How does a small protein grip a surface that combines a strand's backbone, greasy side chains and scattered charges? Each polar group it buries gives up water and needs a new partner, while each nonpolar patch needs a matching shape. That is the problem posed by this site on a bacterial universal stress protein.

The target sequence: MKIIVPSAGPVPDQRTAGYVINIAKRLNAQLVVLRVLMEKETEAVGEQSLSLFIEKGKKEKVPVIGILRRGDIASVIIEVAEEKSVDLIILGVSRGEIVAEWLNAEAMEKTDIPVLIIPKWVPPADRS

The starting design, an 88-residue minibinder: MEVRYRLIIPIPLEGGDPFSLAFNKSISEEEFEENKEKIKKKFLEREIVAKVIRPLLEMFKENENLEENLEEKDKEFYKIFVEAYKNQ

Here is the predicted structure of the unmutated complex.
Amino acid sequence: MKIIVPSAGPVPDQRTAGYVINIAKRLNAQLVVLRVLMEKETEAVGEQSLSLFIEKGKKEKVPVIGILRRGDIASVIIEVAEEKSVDLIILGVSRGEIVAEWLNAEAMEKTDIPVLIIPKWVPPADRS
Amino acid sequence: MEVRYRLIIPIPLEGGDPFSLAFNKSISEEEFEENKEKIKKKFLEREIVAKVIRPLLEMFKENENLEENLEEKDKEFYKIFVEAYKNQ
């Protein structure tokens, strides 16, 4: 089973990464972490955005691969999900709530792959 | 004419807002009107829903008051979903 999660950036990812890793562990799944680089974001900075998931995956023995792409976020998510034969897409609500709502609606309309949405308000994942 | 059906299943989390599991399905208007309840059950019985939802419910530990936290439109789907899962 494969799960894809787009990285929303270091601050939003701190809130959600624990839940994503726990879900992947319970599903016995490989995790694909995707960072769609912003226009001015370098690949080196983009790889730092992936590192939180990679390090948590190592700690919890969850297989994680990181992917960098440029382009339209919703289109890239679907392209990578199809390329990697992903079974589940996980999207978080970031500080840019309007953007996260748009991504969730866009992803749902372009694919039959199930989408799990992590809400804005969640307790710290270290309690699970 | 095709109708796009969107199923959203809330997954409650103690101390926070619910997670949402969402699916899209395109079906004909005739198929939808003739088979509404069967379509809902068939959609909920998809293998990936079973593989994703059961472990998530176990992870978050089921709460007796989960239905009370749901909007009315979601309560019917949640009941069908939980029943289908418990019978698998």

All structures and outcomes here are computed, and none is measured. Each step modifies the incumbent, the best design so far, and is compared with it.

## Step 1: F23K

Phe23, on the binder's second strand, rests against target Pro114. Can lysine take its place?

Predicted binding is weaker, and the incumbent stays. No reliable pose emerges. A flexible, charged chain is probably a poor substitute for a flat ring against proline.

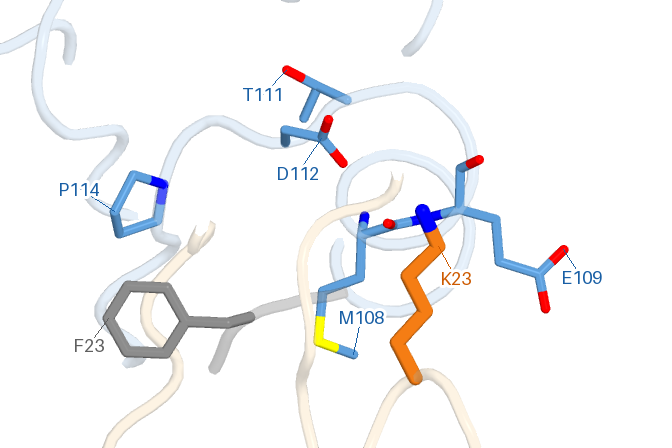
F23K overlaid on the earlier pose near target Pro114 and Asp112, with the old side chain gray, the new one orange and target residues blue. Only one of the repeated predictions is pictured each time, with dashes for its possible hydrogen bonds; the text follows the consensus of the predictions, so the two can differ.

## Step 2: I48A

Ile48, in the binder's third helix, touches target Asp87 and Pro114. What happens when it shrinks to alanine?

Predicted binding is essentially unchanged, so isoleucine stays. Alanine makes no lasting contact, suggesting that this packing contributes little.

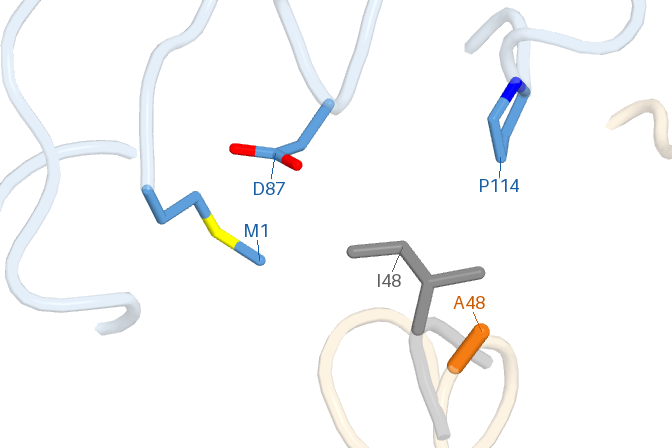
I48A beside target Met1, Asp87 and Pro114.

## Step 3: F23N

Would asparagine, polar but uncharged, serve where binder Phe23 meets target Pro114?

The substitution is expected to hurt and is dropped. Again the complex is uncertain. Since charged and neutral replacements both lose, the likely cause is the missing nonpolar ring.

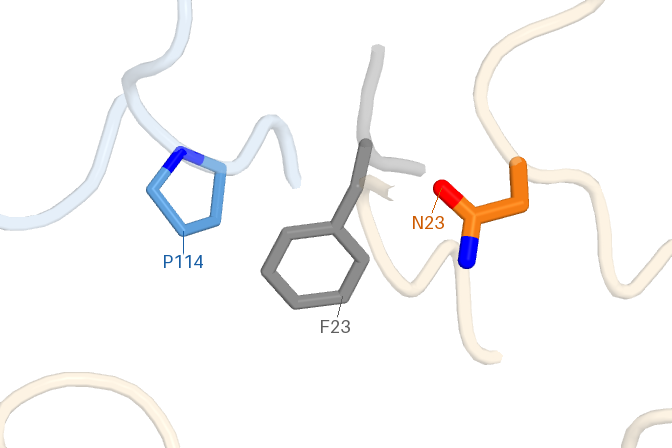
N23's side chain from F23N, overlaid on the earlier pose beside target Pro114.

## Step 4: I48E

Binder Ile48 lies against target Pro114 and the acidic Asp87. How does another acid fare there?

The variant scores about level with the incumbent, which remains. Glu48 only grazes Pro114, while salt bridges appear from binder Arg4 to target Asp112 and binder Lys51 to target Asp87. These may offset the lost packing, though alanine also manages without it.

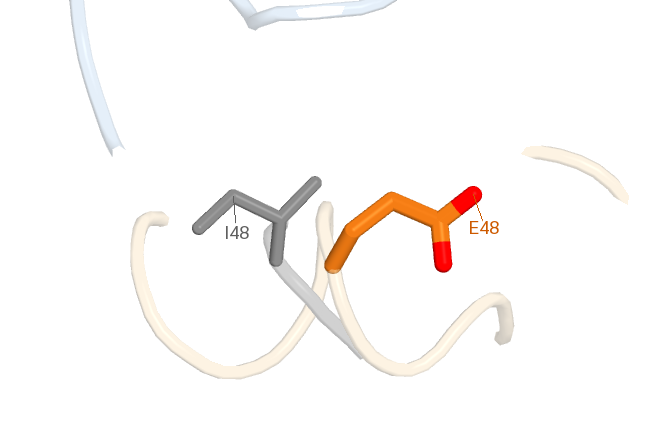
I48E with the old binder overlaid on the new pose, and no target residue near enough to draw.

## Step 5: R4Y

Arg4, on the binder's first strand, brushes target Met108 and Glu109. Does an aromatic ring offer more?

Predicted affinity holds about steady, and arginine stays. Tyrosine finds no consistent partner, so this position seems peripheral.

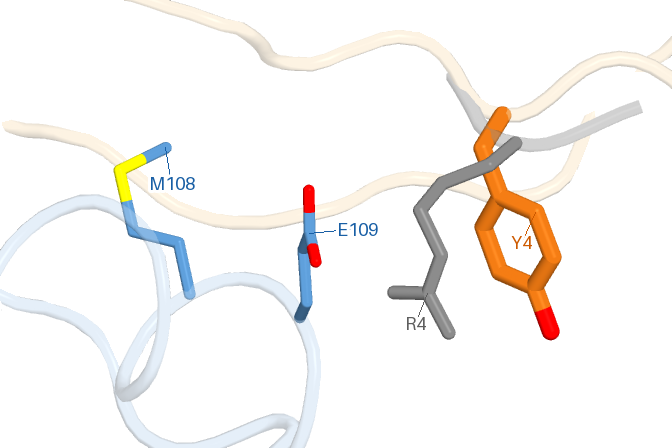
R4Y near target Met108 and Glu109.

## Step 6: R6I

On the same strand, binder Arg6 lies against target Met108 and forms a salt bridge with Glu109. Is a purely nonpolar side chain enough?

Predicted affinity falls, and arginine is retained. The variant's placement is unreliable. Isoleucine could suit methionine, but it lacks arginine's reach and charge, either of which may matter.

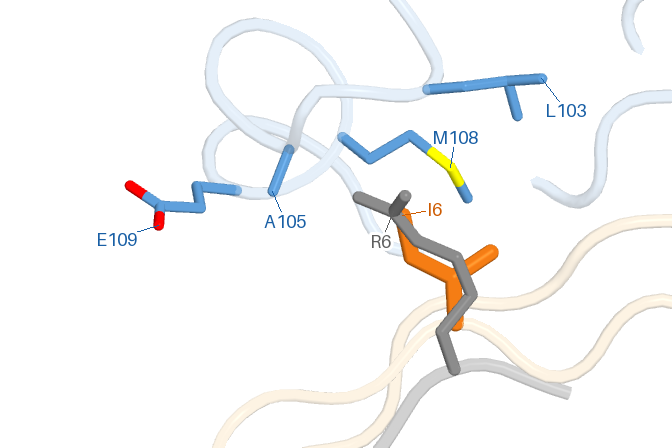
R6I near target Met108 and Glu109.

## Step 7: N24I

Binder Asn24, on the second strand, touches target Met108 and hydrogen-bonds to its backbone. What does isoleucine do here?

It is inferior by the score and is discarded, with no dependable pose to inspect. Its side chain cannot hydrogen-bond, and its branched shape may fit poorly in exchange.

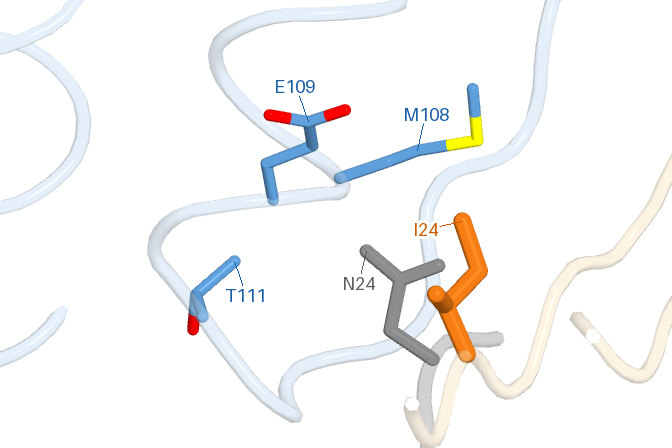
N24I overlaid on the earlier pose near target Met108, Glu109 and Thr111.

## Step 8: M59A

From the third helix, binder Met59 spans Asn22, Ile23 and Arg26 of a target helix. Can it be trimmed to alanine?

Predicted binding is reduced, so methionine stays. The docking becomes uncertain, plausibly because a methyl group cannot cover the surface that a long, pliable chain does.

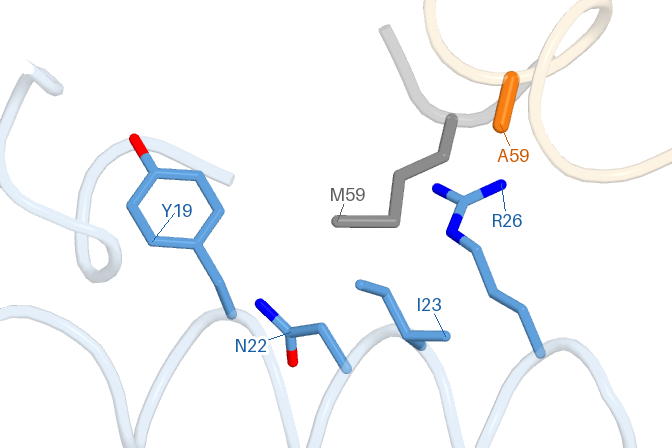
M59A overlaid on the earlier pose beside target Asn22, Ile23 and Arg26.

## Step 9: S20W and N24Y

Binder Ser20 touches target Ile117 and pairs with it backbone to backbone, while Asn24 bonds to the backbone of target Met108. What comes of two large aromatics?

Predicted binding hardly moves, and neither is adopted. Trp20 preserves the Ile117 contacts and adds target Pro119; Tyr24 loses Met108 and merely skims target Thr111 and Asp112. A gain may cancel a loss, but the pair cannot prove that. Asparagine's hydrogen bond is apparently dispensable in this combination.

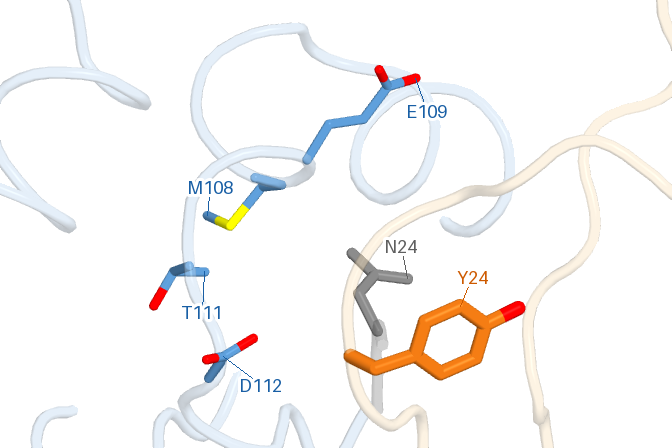
N24Y near target Met108, Thr111 and Asp112.

## Step 10: I48T

Threonine is branched like isoleucine, but smaller and more polar. How does it handle binder Ile48's place against target Asp87 and Pro114?

The expected effect is negligible, and the incumbent stands. Thr48 keeps only Pro114, and binder Leu56 loses contact with target Ile23 and Leu116. Position 48 appears tolerant of quite different chemistry.

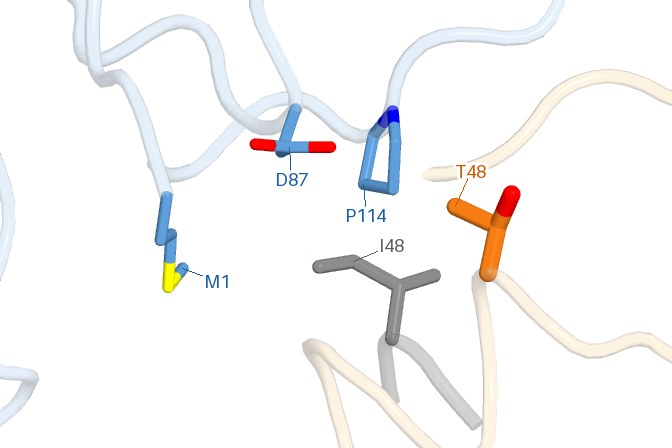
I48T beside target Met1, Asp87 and Pro114.

## Step 11: A22M and P55T

Binder Ala22, on the second strand, touches target Met108 and pairs with the backbone of Val115. Pro55, in the binder's third helix, meets target Leu27. What follows when both change?

Predicted binding is stronger, and this variant becomes the incumbent. Met22 keeps the backbone bond and now lies against target Ile117 instead of Met108; Thr55 touches target Arg26 as well as Leu27. Methionine may fill more nonpolar space, and replacing proline may ease the helix, but the credit cannot be divided.

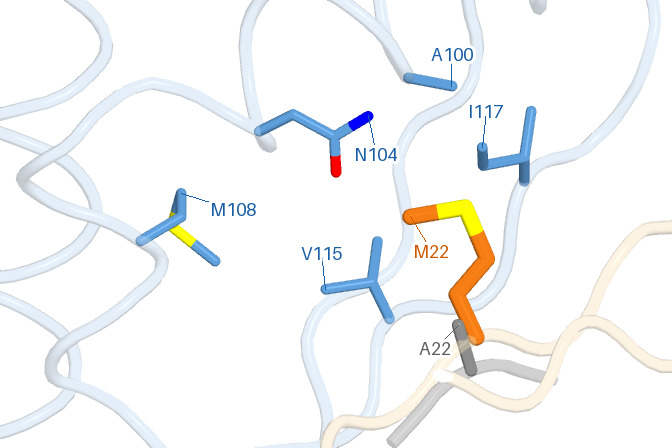
A22M among target Asn104, Met108, Val115 and Ile117.

## Step 12: K25G

Lys25, on the binder's second strand, has no persistent target contact. Does removing its side chain matter?

Predicted affinity rises, and glycine is carried forward. Gly25 scarcely reaches target Asp112, but binder Met22 gains packing against target Val115. Extra backbone freedom may let the strand settle, although the contacts offer only a partial explanation.

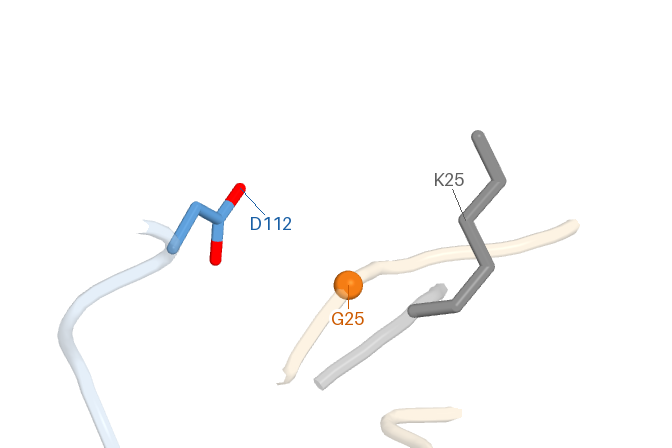
K25G near target Asp112.

## Step 13: E14K

In a binder loop, Glu14 lightly touches target Pro123 and Arg127. What does reversing its charge do?

Predicted binding is about the same, so glutamate stays. Lys14 retains only the faint Pro123 contact. Charge probably counts for little at this fringe.

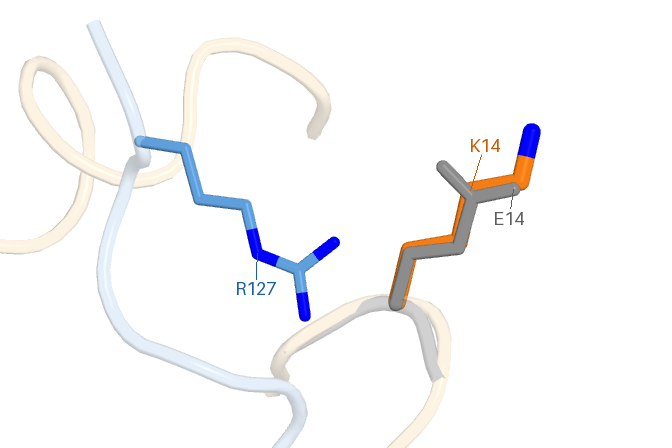
E14K near target Arg127.

## Step 14: F19L and V49A

Phe19, on the binder's second strand, nestles among target Tyr19, Leu116, Ile118, Pro119 and Val122. Binder Val49, in the third helix, just reaches target Pro114. Can both be smaller?

Predicted binding is far weaker, and the pair is rejected. No trustworthy pose remains. Leucine underfilling the ring's nonpolar pocket is the natural suspect, but V49A may contribute, perhaps by loosening the binder's own fold.

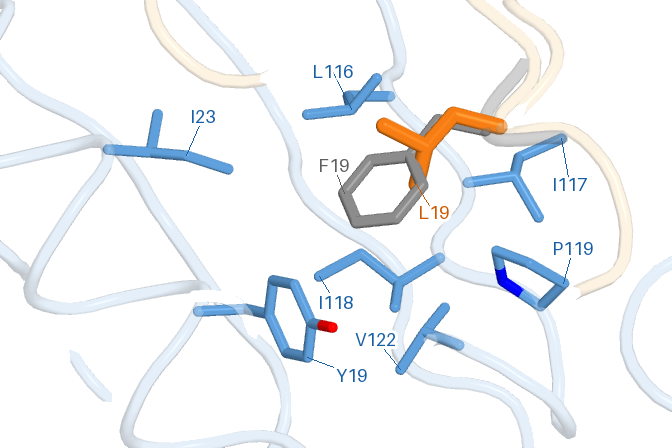
F19L among target Tyr19, Leu116, Ile118, Pro119 and Val122.

## Step 15: P18I and S20E

Binder Pro18, in the loop before the second strand, grazes target Pro119, and Ser20 pairs with and touches target Ile117. How do isoleucine and glutamate fare?

Together they are expected to hurt greatly, and the incumbent remains. Glu20 keeps the Ile117 contacts, and Ile18 brushes Ile117 and Pro119. However, binder Leu13 loses target Pro123, and binder Asp17 loses its backbone bond to target Trp121. Removing proline may unsettle the loop, or the acid may sit badly beside Ile117; neither is tested alone.

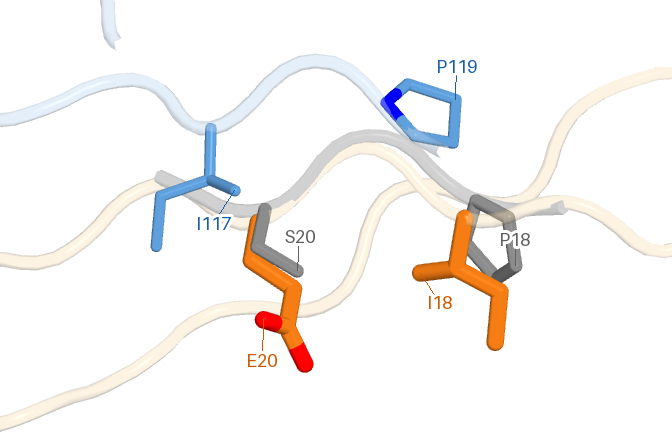
P18I and S20E beside target Ile117 and Pro119.

## Step 16: D17E

In that loop, binder Asp17 touches target Pro119 and Trp121 and pairs with the latter's backbone. What difference does one more methylene make?

Predicted binding is improved, making this the incumbent. Glu17 preserves those contacts and adds hydrogen bonds to the backbone of target Lys120 and Trp121, probably through its longer reach. Meanwhile, binder Val49 takes over from Ile48 against target Pro114.

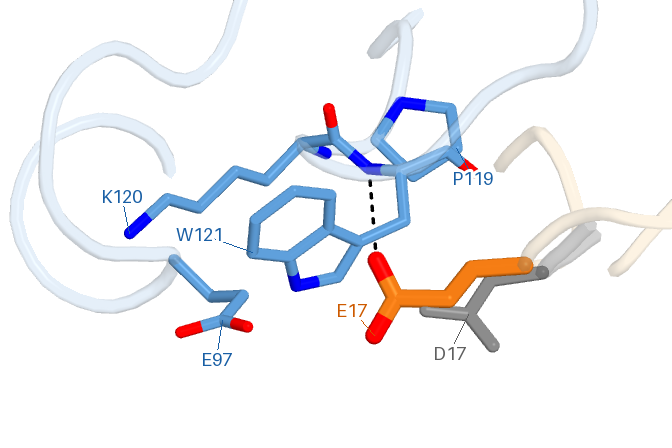
D17E beside target Pro119, Lys120 and Trp121.

## What this target wants

The best design overall carries D17E, A22M, K25G and P55T. It is far superior to the start by the score, with a confidently modelled interface.

Its sequence: MEVRYRLIIPIPLEGGEPFSLMFNGSISEEEFEENKEKIKKKFLEREIVAKVIRTLLEMFKENENLEENLEEKDKEFYKIFVEAYKNQ

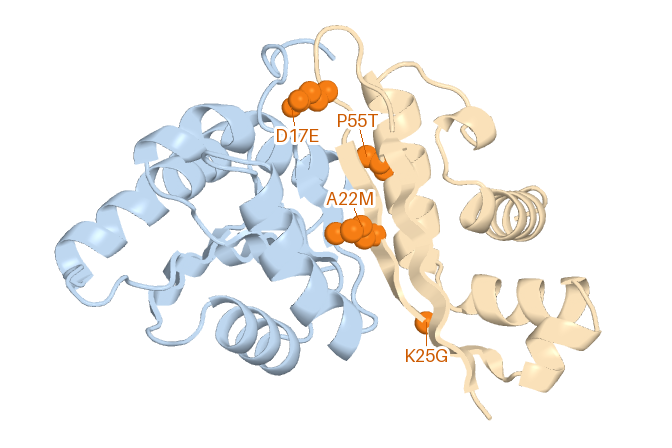
The final complex, target pale blue and binder pale orange, with side chains that differ from the start as orange spheres.

The predictions favor a binder strand paired with target Val115 and Ile117 through positions 22 and 20, flanked by nonpolar packing. On the binder, they favor phenylalanine at 23 against target Pro114, a long methionine at 59 against the target helix and, on paired evidence only, phenylalanine at 19, methionine at 22 and threonine at 55. Binder Leu13, Leu21, Val52 and Leu56 extend the packing but are untested.

Around this core, the preferred binder residues are glutamate at 17 to reach the target's backbone, arginine at 6 and asparagine at 24 beside target Met108, and flexible glycine at 25. Positions 4, 14 and 48 tolerate the replacements tried, without gain. The predictions argue against polar residues at 23, isoleucine at 6 or 24, trimming 59, and above all the pairs F19L with V49A and P18I with S20E.